Mutating a nanobody against a plant thioredoxin

The starting design is a 121-residue nanobody that rests all three of its binding loops, CDR1, CDR2 and CDR3, on a thioredoxin from a flowering plant. Every structure and outcome here is a computed prediction, and none has been checked by experiment.

Target sequence: MAEEGQVITCRTEAAWNEQIQKGNDSNKLIVVDFTASWCGPCRMIAPFLAELAKKLPTVTFLKVDVDELKTVAADWAVEAMPTFMFLKGGKIVDKIVGAKKEELQQTIAKHMNSASA

Starting nanobody: EVQLVESGGGVVQPGGSLRLSCAASGFTFIIMVIYWYRQAAGIERELIARINPVDETDYVDSVKGRFTISRDNSENTMYLQMNSLRAEDTGLYYCAKRRSGGSYRLRDFIWGQGTLVTVSS

Here is the predicted structure of the unmutated complex.
């Protein structure tokens, strides 16, 4: 409840694992923002993502800094920032590379309305 | 508790096929890189295949085109399909994953007990 309506920053691999498990257990759409502090486009889209989180409390928004969690970023083959991964029903349902605001909104809407597996 | 259990090993003639299974429990399978290693007698374990959360796969050159790694996230099981087996494929086959918070050093991995594959001419 205190985390509803915001982008949750995962600072440890344990926190990352917990958030993924929590989102999968609740069958919510999970949007993961793989980001970096040096990434200009990431900083430009961050306020937009924060507003989406406020408007869409039924969607779990996570943020992972690829320099802070290098093994997670490597395991997920993240090569460009920002990369958005979309998870639902225990599987990856979509991916966006780049700060593409319209595509991000459309992809969230697409997967919010689909039946979960 | 995280556990990995291999199965499907056995004795096969050269040119034959085997399918190994790696059953996983105690973690969310989708978010992990899962590896297959093999160990011949007197040799260090060697990486032969891996699969990452986005289903990208990598193989060592000696098995490329003959072995296929896959997984079924609904059953928390990874597979290694081994075709066109050769005598040099003989060894103990392990599945493995990196321990949460660990490095990519093998000592930071969680291992199964291994399943023996013998290819005899």
């Amino acid at each position: 409840m205190a985390e509803e309506g915001q982008v949750i920053t995962c600072r440890t691999e344990a926190a990352w694992n917990e958030q993924i498990q929590k989102g999968n257990d609740s069958n919510k759409l999970i949007v993961v923002d793989f980001t970096a502090s040096w990434c200009g486009p990431c900083r430009m889209i961050a306020p937009f993502l924060a507003e989406l989180a406020k408007k869409l409390p039924t969607v779990t928004f996570l943020k992972v800094d690829v320099d802070e969690l290098k093994t997670v970023a490597a395991d997920w083959a993240v090569e460009a920032m920002p990369t958005f991964m979309f998870l639902k029903g225990g599987k990856i349902v979509d991916k966006i590379v780049g700060a593409k605001k319209e595509e991000l909104q459309q992809t969230i809407a697409k997967h919010m309305n689909s039946a979960s597996a | 508790e995280v556990q990995l259990v291999e199965s499907g090993g056995g004795v096969v003639q050269p040119g034959g096929s085997l399918r190994l299974s790696c059953a996983a429990s105690g973690f969310t399978f989708i978010i992990m890189v899962i590896y297959w290693y093999r160990q011949a007698a007197g040799i260090e374990r060697e990486l032969i295949a891996r699969i990452n959360p986005v289903d990208e796969t990598d193989y060592v050159d000696s098995v490329k085109g003959r072995f296929t790694i896959s997984r079924d996230n609904s059953e928390n099981t990874m597979y290694l399909q081994m075709n066109s087996l050769r005598a040099e494929d003989t060894g103990l086959y392990y599945c493995a994953k990196r321990r949460s918070g660990g490095s990519y050093r093998l000592r930071d991995f969680i291992w199964g007990q291994g399943t023996l594959v013998t290819v005899s001419s």

Residues are numbered sequentially along each chain, not by an antibody scheme. In CDR1, Thr28 hydrogen-bonds to target Gln21, Ile30 lies against target Gly90 and Lys91, and Ile31 meets target Asn17, Ile20 and Trp76. CDR2 adds nonpolar contacts through Pro53 and Val54. CDR3 covers a more polar area, where Arg98 pairs with target Glu13 and Asp75, and Ser100, Gly101 and Tyr104 supply hydrogen bonds.

The first candidate, p.Phe29Gly + p.Arg105Ser, changes a CDR1 and a CDR3 residue, neither in steady contact with the target. Predicted binding is much weaker, and no reliable pose emerges. Direct contacts cannot explain this, although either residue might support the shape of its loop.

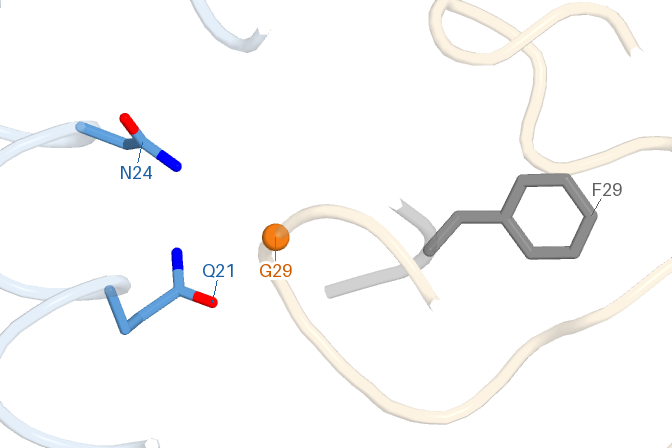
Nanobody p.Phe29Gly is overlaid on the earlier pose near target Gln21 and Asn24, with the old side chain gray, the new residue orange and the target's residues blue. These views use one predicted model apiece and draw its polar contacts as dashes; some don't hold up in repeat predictions, and the text doesn't count them.

In p.Ser100Phe + p.Tyr104Lys, CDR3 exchanges a serine bonded to target Asn17 and a tyrosine that leans on target Thr71 and hydrogen-bonds to its backbone and to Asp75. The candidate ranks far lower. Its placement is uncertain, and lost hydrogen bonds at either site could be responsible.

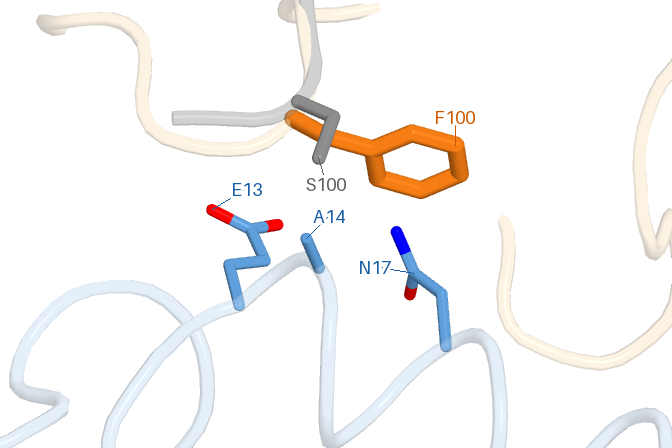
The p.Ser100Phe mutation is overlaid on the earlier pose beside target Glu13, Ala14 and Asn17.

The CDR2 pair p.Asn52Gly + p.Pro53Val replaces an asparagine that grazes target Asp75 and Ala77 and a proline resting on target Asp75 and Trp76. The modelled interaction gets much weaker, with no dependable pose. Both mutations allow more backbone freedom, so together they may loosen the loop.

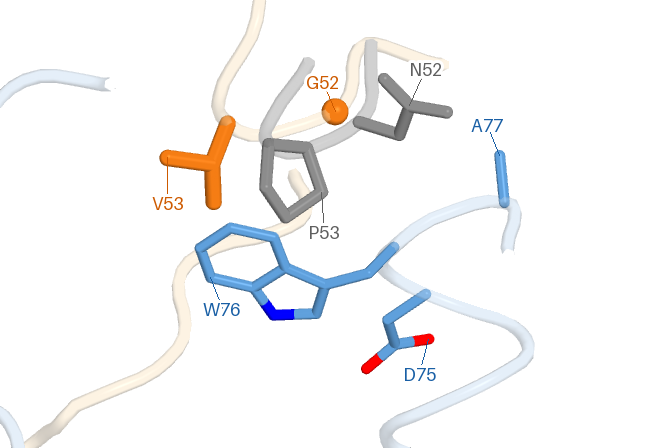
The pair p.Asn52Gly + p.Pro53Val is superimposed on the earlier pose with target Asp75, Trp76 and Ala77.

With p.Tyr104Pro, the tyrosine that engages target Thr71 and Asp75 changes alone. This is predicted to destabilize the complex greatly, and the binding position becomes unclear. Proline has neither the aromatic ring nor the hydroxyl, and it may also bend CDR3.

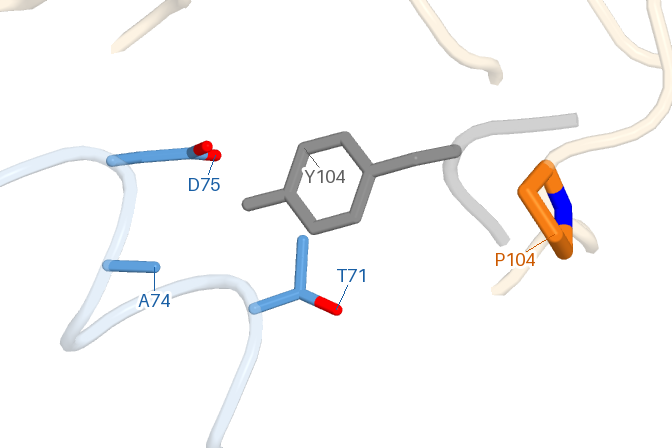
The p.Tyr104Pro site is shown with target Thr71, Ala74 and Asp75.

The mutation p.Arg98His alters the CDR3 residue that forms salt bridges with target Glu13 and Asp75 and both touches and hydrogen-bonds to target Thr71. The candidate is expected to be a far weaker binder and cannot be placed reliably. Histidine, shorter and mostly uncharged, probably cannot link the two carboxylates.

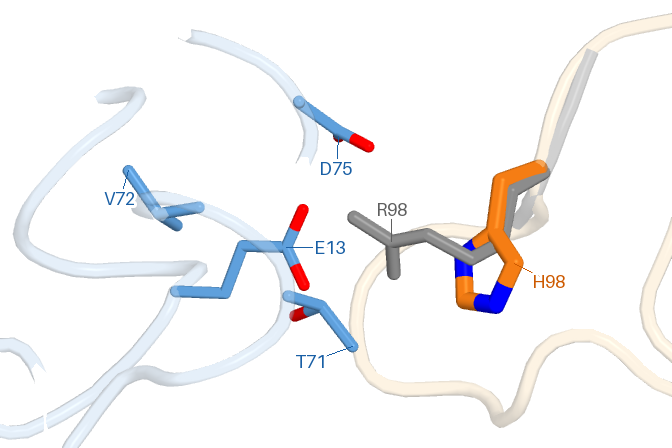
The p.Arg98His mutation is overlaid on the earlier pose among target Glu13, Thr71, Val72 and Asp75.

Next, p.Tyr104Leu puts an aliphatic side chain where tyrosine meets target Thr71 and Asp75. It ranks lower, so the starting design remains the incumbent, the best so far. The pose is again uncertain, but the loss is smaller than with proline. Leucine may preserve the backbone shape or some packing while still lacking the hydroxyl.

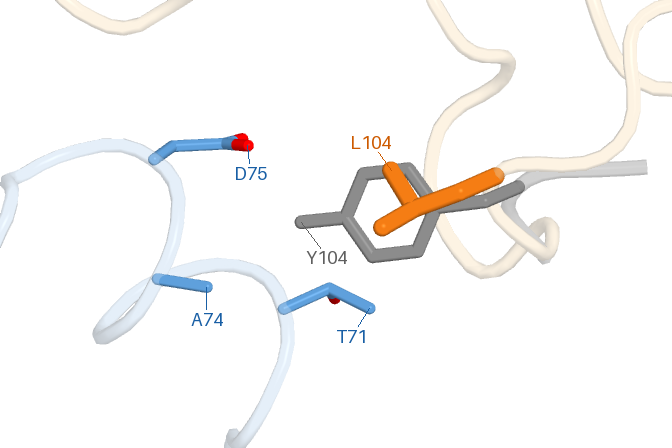
The p.Tyr104Leu site appears beside target Thr71, Ala74 and Asp75.

The candidate p.Ser100Glu + p.Leu106Arg changes the CDR3 serine bonded to target Asn17 and a leucine with no lasting target contact. Predicted binding is stronger, and this becomes the incumbent. Glu100 keeps the hydrogen bond and also lies against target Glu13 and Ala14, while Arg106 finds no steady partner. Glutamate's longer reach plausibly helps despite the nearby acid, though the two mutations are not tested apart.

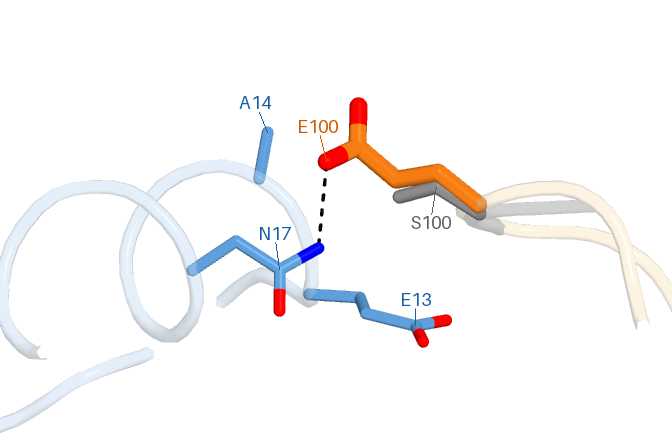
The p.Ser100Glu mutation is shown with target Glu13, Ala14 and Asn17.

On that background, p.Glu56Ile replaces a CDR2 glutamate that only brushes target Ala77. The modelled interaction gets stronger, and the mutation is kept. Ile56 touches that alanine just as lightly, but nanobody Asn52 gains a hydrogen bond to the backbone of target Asp75. The benefit may be indirect, through a better-seated loop or less negative charge near an acidic surface.

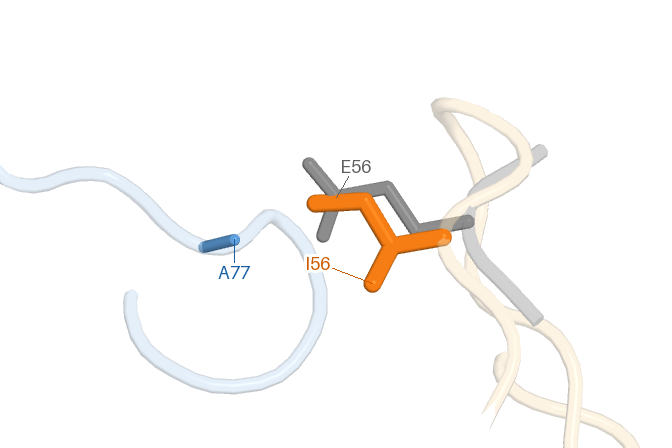
The p.Glu56Ile site is drawn next to target Ala77.

In p.Val54Phe + p.Gly101Ser, the CDR2 valine sits against target Trp76 and Met85, and the CDR3 glycine bonds through its backbone to target Glu13. The pair ranks far below the incumbent and yields no trustworthy pose. Both replacements are larger, so crowding at either site is possible.

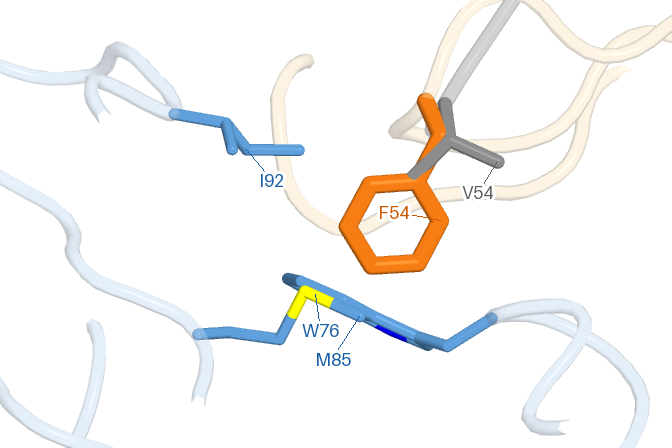
The p.Val54Phe mutation is shown among target Trp76, Met85 and Ile92.

The candidate p.Glu100Asp + p.Gly101Pro changes CDR3 neighbours that between them contact target Glu13, Ala14 and Asn17. Predicted binding is far weaker, with no settled pose. Aspartate shortens the reach, and proline restricts the backbone and removes its amide hydrogen. Either could undo the contacts with this helix.

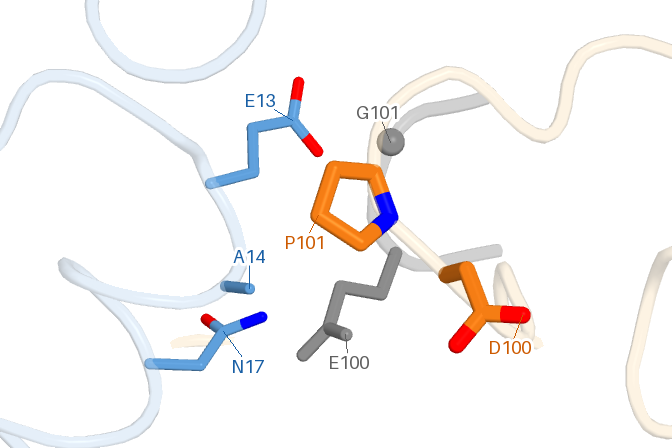
The pair p.Glu100Asp + p.Gly101Pro appears with target Glu13, Ala14 and Asn17.

With p.Arg99Gly, CDR3 exchanges an arginine that makes only glancing contact with target Glu13. The mutation is predicted to destabilize the complex severely. Gly99 has no steady partner, and nanobody Glu100 loses its contact with target Ala14, although nanobody Ile30 gains one with target Ile92. These small shifts hardly explain the loss, which may reflect a more flexible loop or the missing positive charge.

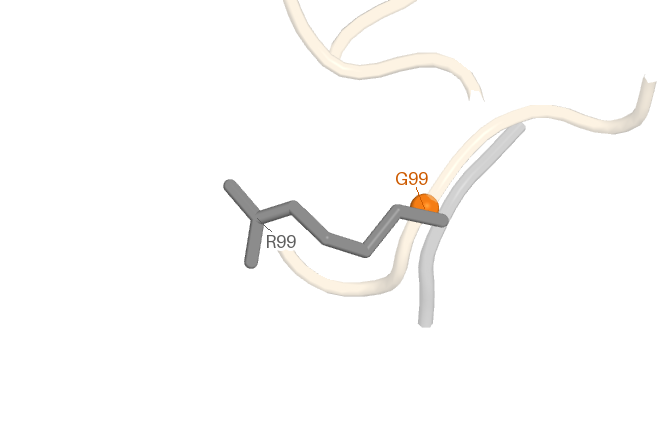
The p.Arg99Gly site is shown with no target residue close enough to draw.

The pair p.Ile56Leu + p.Gly101Lys alters the isoleucine skimming target Ala77 and the glycine bonded to target Glu13. The modelled interaction gets much weaker, and no clear pose is found. Glycine is the likelier cause, since two earlier pairs that replace it fare similarly, but this candidate does not isolate it.

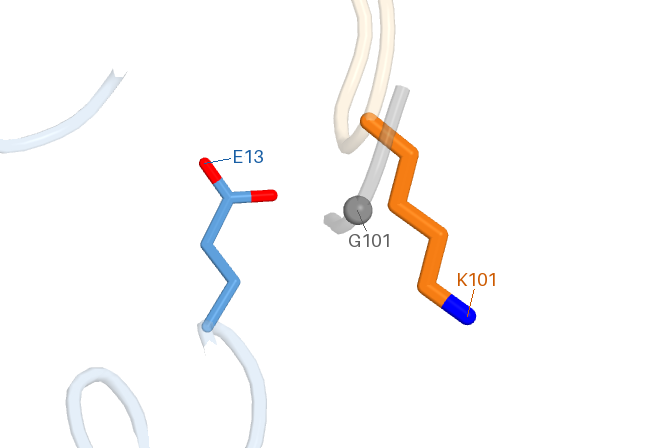
The p.Gly101Lys mutation is drawn beside target Glu13.

In CDR1, p.Thr28Leu + p.Ile30Glu replaces the threonine bonded to target Gln21 and the isoleucine now resting on target Gly90. This candidate ranks higher and becomes the incumbent. Leu28 lies along target Asn17, Ile20 and Gln21, while Glu30 keeps the glycine contact and hydrogen-bonds to target Asn24. Broader packing on the helix, the new bond, or both may outweigh the bond given up.

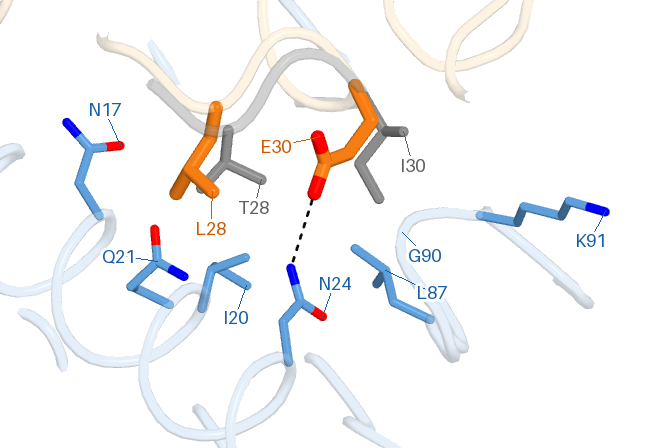
The pair p.Thr28Leu + p.Ile30Glu is shown with target residues including Asn17, Ile20, Gln21, Asn24 and Gly90.

The mutation p.Val33Arg puts a positive charge where a CDR1 valine touches target Asp75. The result is expected to be a weaker binder. Arg33 still touches the aspartate and bonds to the backbone of target Ala74, and nanobody Ile31 gains a backbone hydrogen bond to target Trp76. No new salt bridge forms, however, so the added bonds may not repay the cost of confining a large charged group.

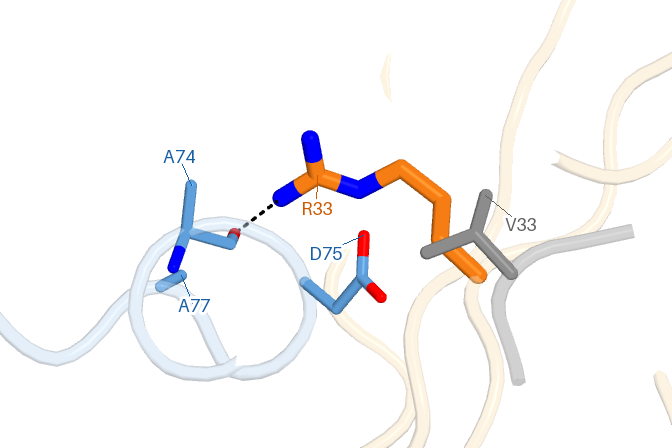
The p.Val33Arg site appears with target Ala74, Asp75 and Ala77.

With p.Pro53Ala, the CDR2 proline lying against target Trp76 changes alone. Predicted binding is much weaker. Ala53 retains that contact and adds a backbone-to-backbone bond with target Asp75, but CDR1 suffers: Leu28 leaves target Asn17, Ile31 leaves target Trp16, and Glu30 trades its bond to target Asn24 for contact with target Lys91. Proline's rigidity therefore seems to help seat more than its own loop.

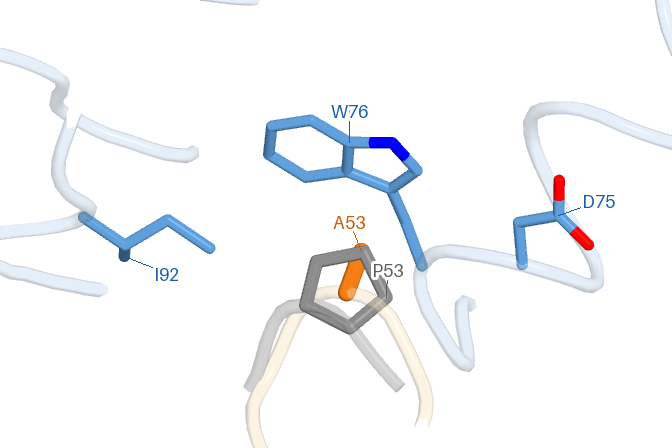
The p.Pro53Ala mutation is shown beside target Asp75, Trp76 and Ile92.

The candidate p.Pro53Asp + p.Tyr104Asn replaces the proline on target Trp76 and the tyrosine that now contacts target Thr71, Ala74 and Asp75. It ranks far lower and lacks a reliable pose. Small polar side chains presumably substitute poorly for these rings, in keeping with the single mutations at both positions.

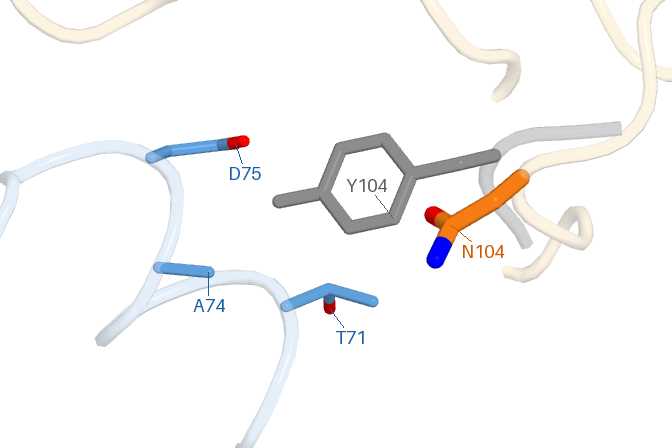
The p.Tyr104Asn mutation is overlaid on the earlier pose with target Thr71, Ala74 and Asp75.

Taken alone, p.Gly101Lys adds a long side chain where the CDR3 backbone bonds to target Glu13. The modelled interaction gets far weaker, leaving the pose unresolved. This mutation could thus account for the earlier result with p.Ile56Leu. Every candidate that replaces Gly101 drops sharply, suggesting that the loop needs glycine's small size or unusual backbone angles.

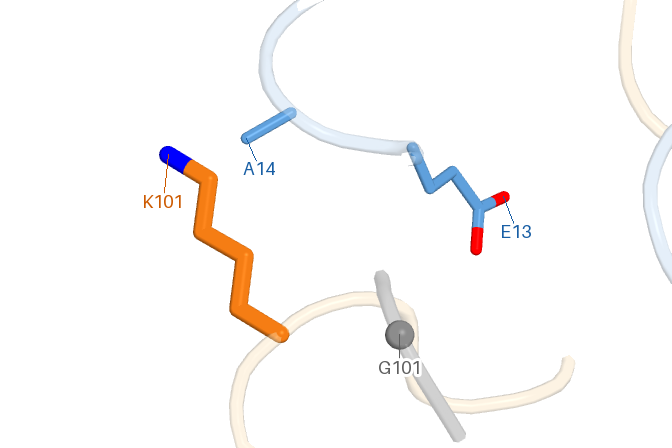
The p.Gly101Lys mutation is superimposed on the earlier pose near target Glu13 and Ala14.

The mutation p.Glu30Phe exchanges the CDR1 glutamate that bonds to target Asn24 and touches target Gly90. It is predicted to stabilize the complex and is carried forward. Phe30 gives up the hydrogen bond but spreads across target Ile20, Leu87, Gly90 and Lys91. This largely nonpolar patch between helix and strands appears to suit an aromatic ring better than a carboxylate.

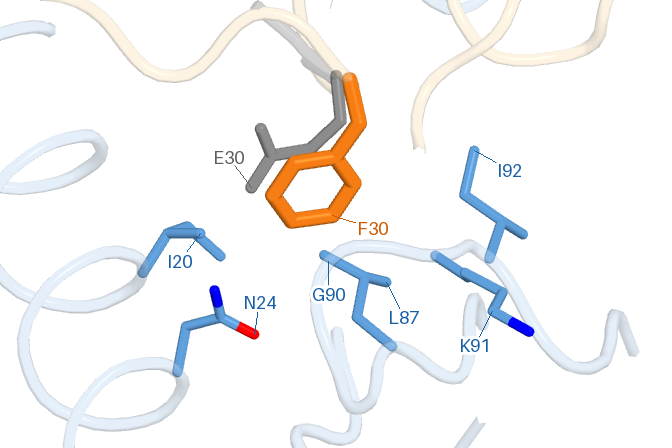
The p.Glu30Phe site is shown among target Ile20, Asn24, Leu87, Gly90, Lys91 and Ile92.

Beside it, p.Ile31Gln replaces the CDR1 isoleucine nestled against target Trp16, Ile20 and Trp76. This candidate is expected to be a much weaker binder. Gln31 bonds to target Asn17 and, through its backbone, to target Trp76, but keeps its packing only with target Ile20. Nanobody Leu28 shifts from target Asn17 and Ile20 toward Asn24, and nanobody Phe30 loses target Leu87. The polar contacts apparently cannot compensate for a disrupted hydrophobic cluster.

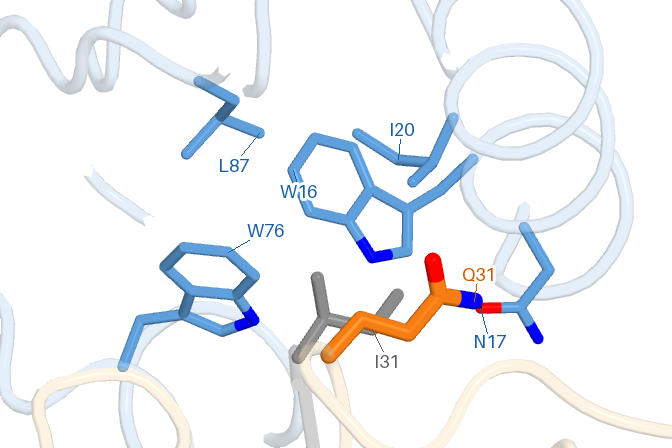
The p.Ile31Gln mutation appears with target Trp16, Asn17, Ile20, Trp76 and Leu87.

The best design overall carries p.Thr28Leu + p.Ile30Phe + p.Glu56Ile + p.Ser100Glu + p.Leu106Arg. It ranks far higher than the starting nanobody, and its interface is predicted with confidence.

Final nanobody: EVQLVESGGGVVQPGGSLRLSCAASGFLFFIMVIYWYRQAAGIERELIARINPVDITDYVDSVKGRFTISRDNSENTMYLQMNSLRAEDTGLYYCAKRREGGSYRRRDFIWGQGTLVTVSS

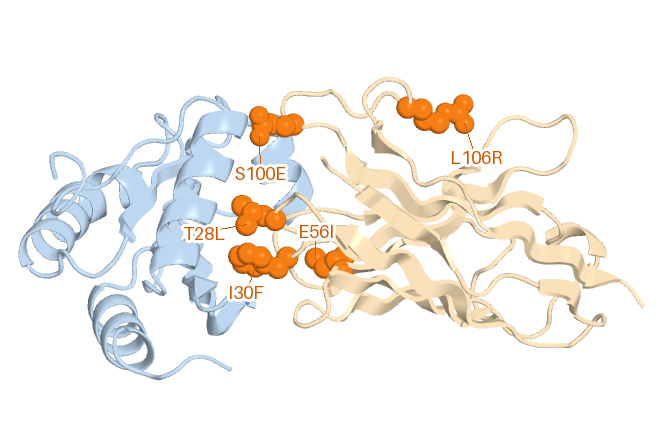
The whole final complex shows the target in pale blue and the nanobody in pale orange, with side chains that differ from the start as orange spheres.

Against this thioredoxin, the predictions favor nonpolar side chains over the patch formed by target Trp16, Ile20, Trp76, Met85 and Leu87. The nanobody covers it with aromatic Phe30, aliphatic Ile31 and rigid Pro53, flanked by Leu28 and Val54, whose separate contributions are untested. At the edge of the site, nanobody position 56 does better with isoleucine than with glutamate.

Around target Glu13, Asn17, Thr71 and Asp75, they favor a CDR3 with a long positive side chain at 98 to bridge the two acids, glycine at 101, and tyrosine at 104 for both packing and hydrogen bonding. Glutamate at 100 extends the contact, though its gain is seen only together with Arg106. The changes to avoid in the nanobody are a polar residue such as glutamine at 31, arginine at 33, and replacement of Pro53, Arg98, Gly101, Tyr104 or even the lightly engaged Arg99. In these models, an extra hydrogen bond is a poor trade when it costs nonpolar packing or loop shape.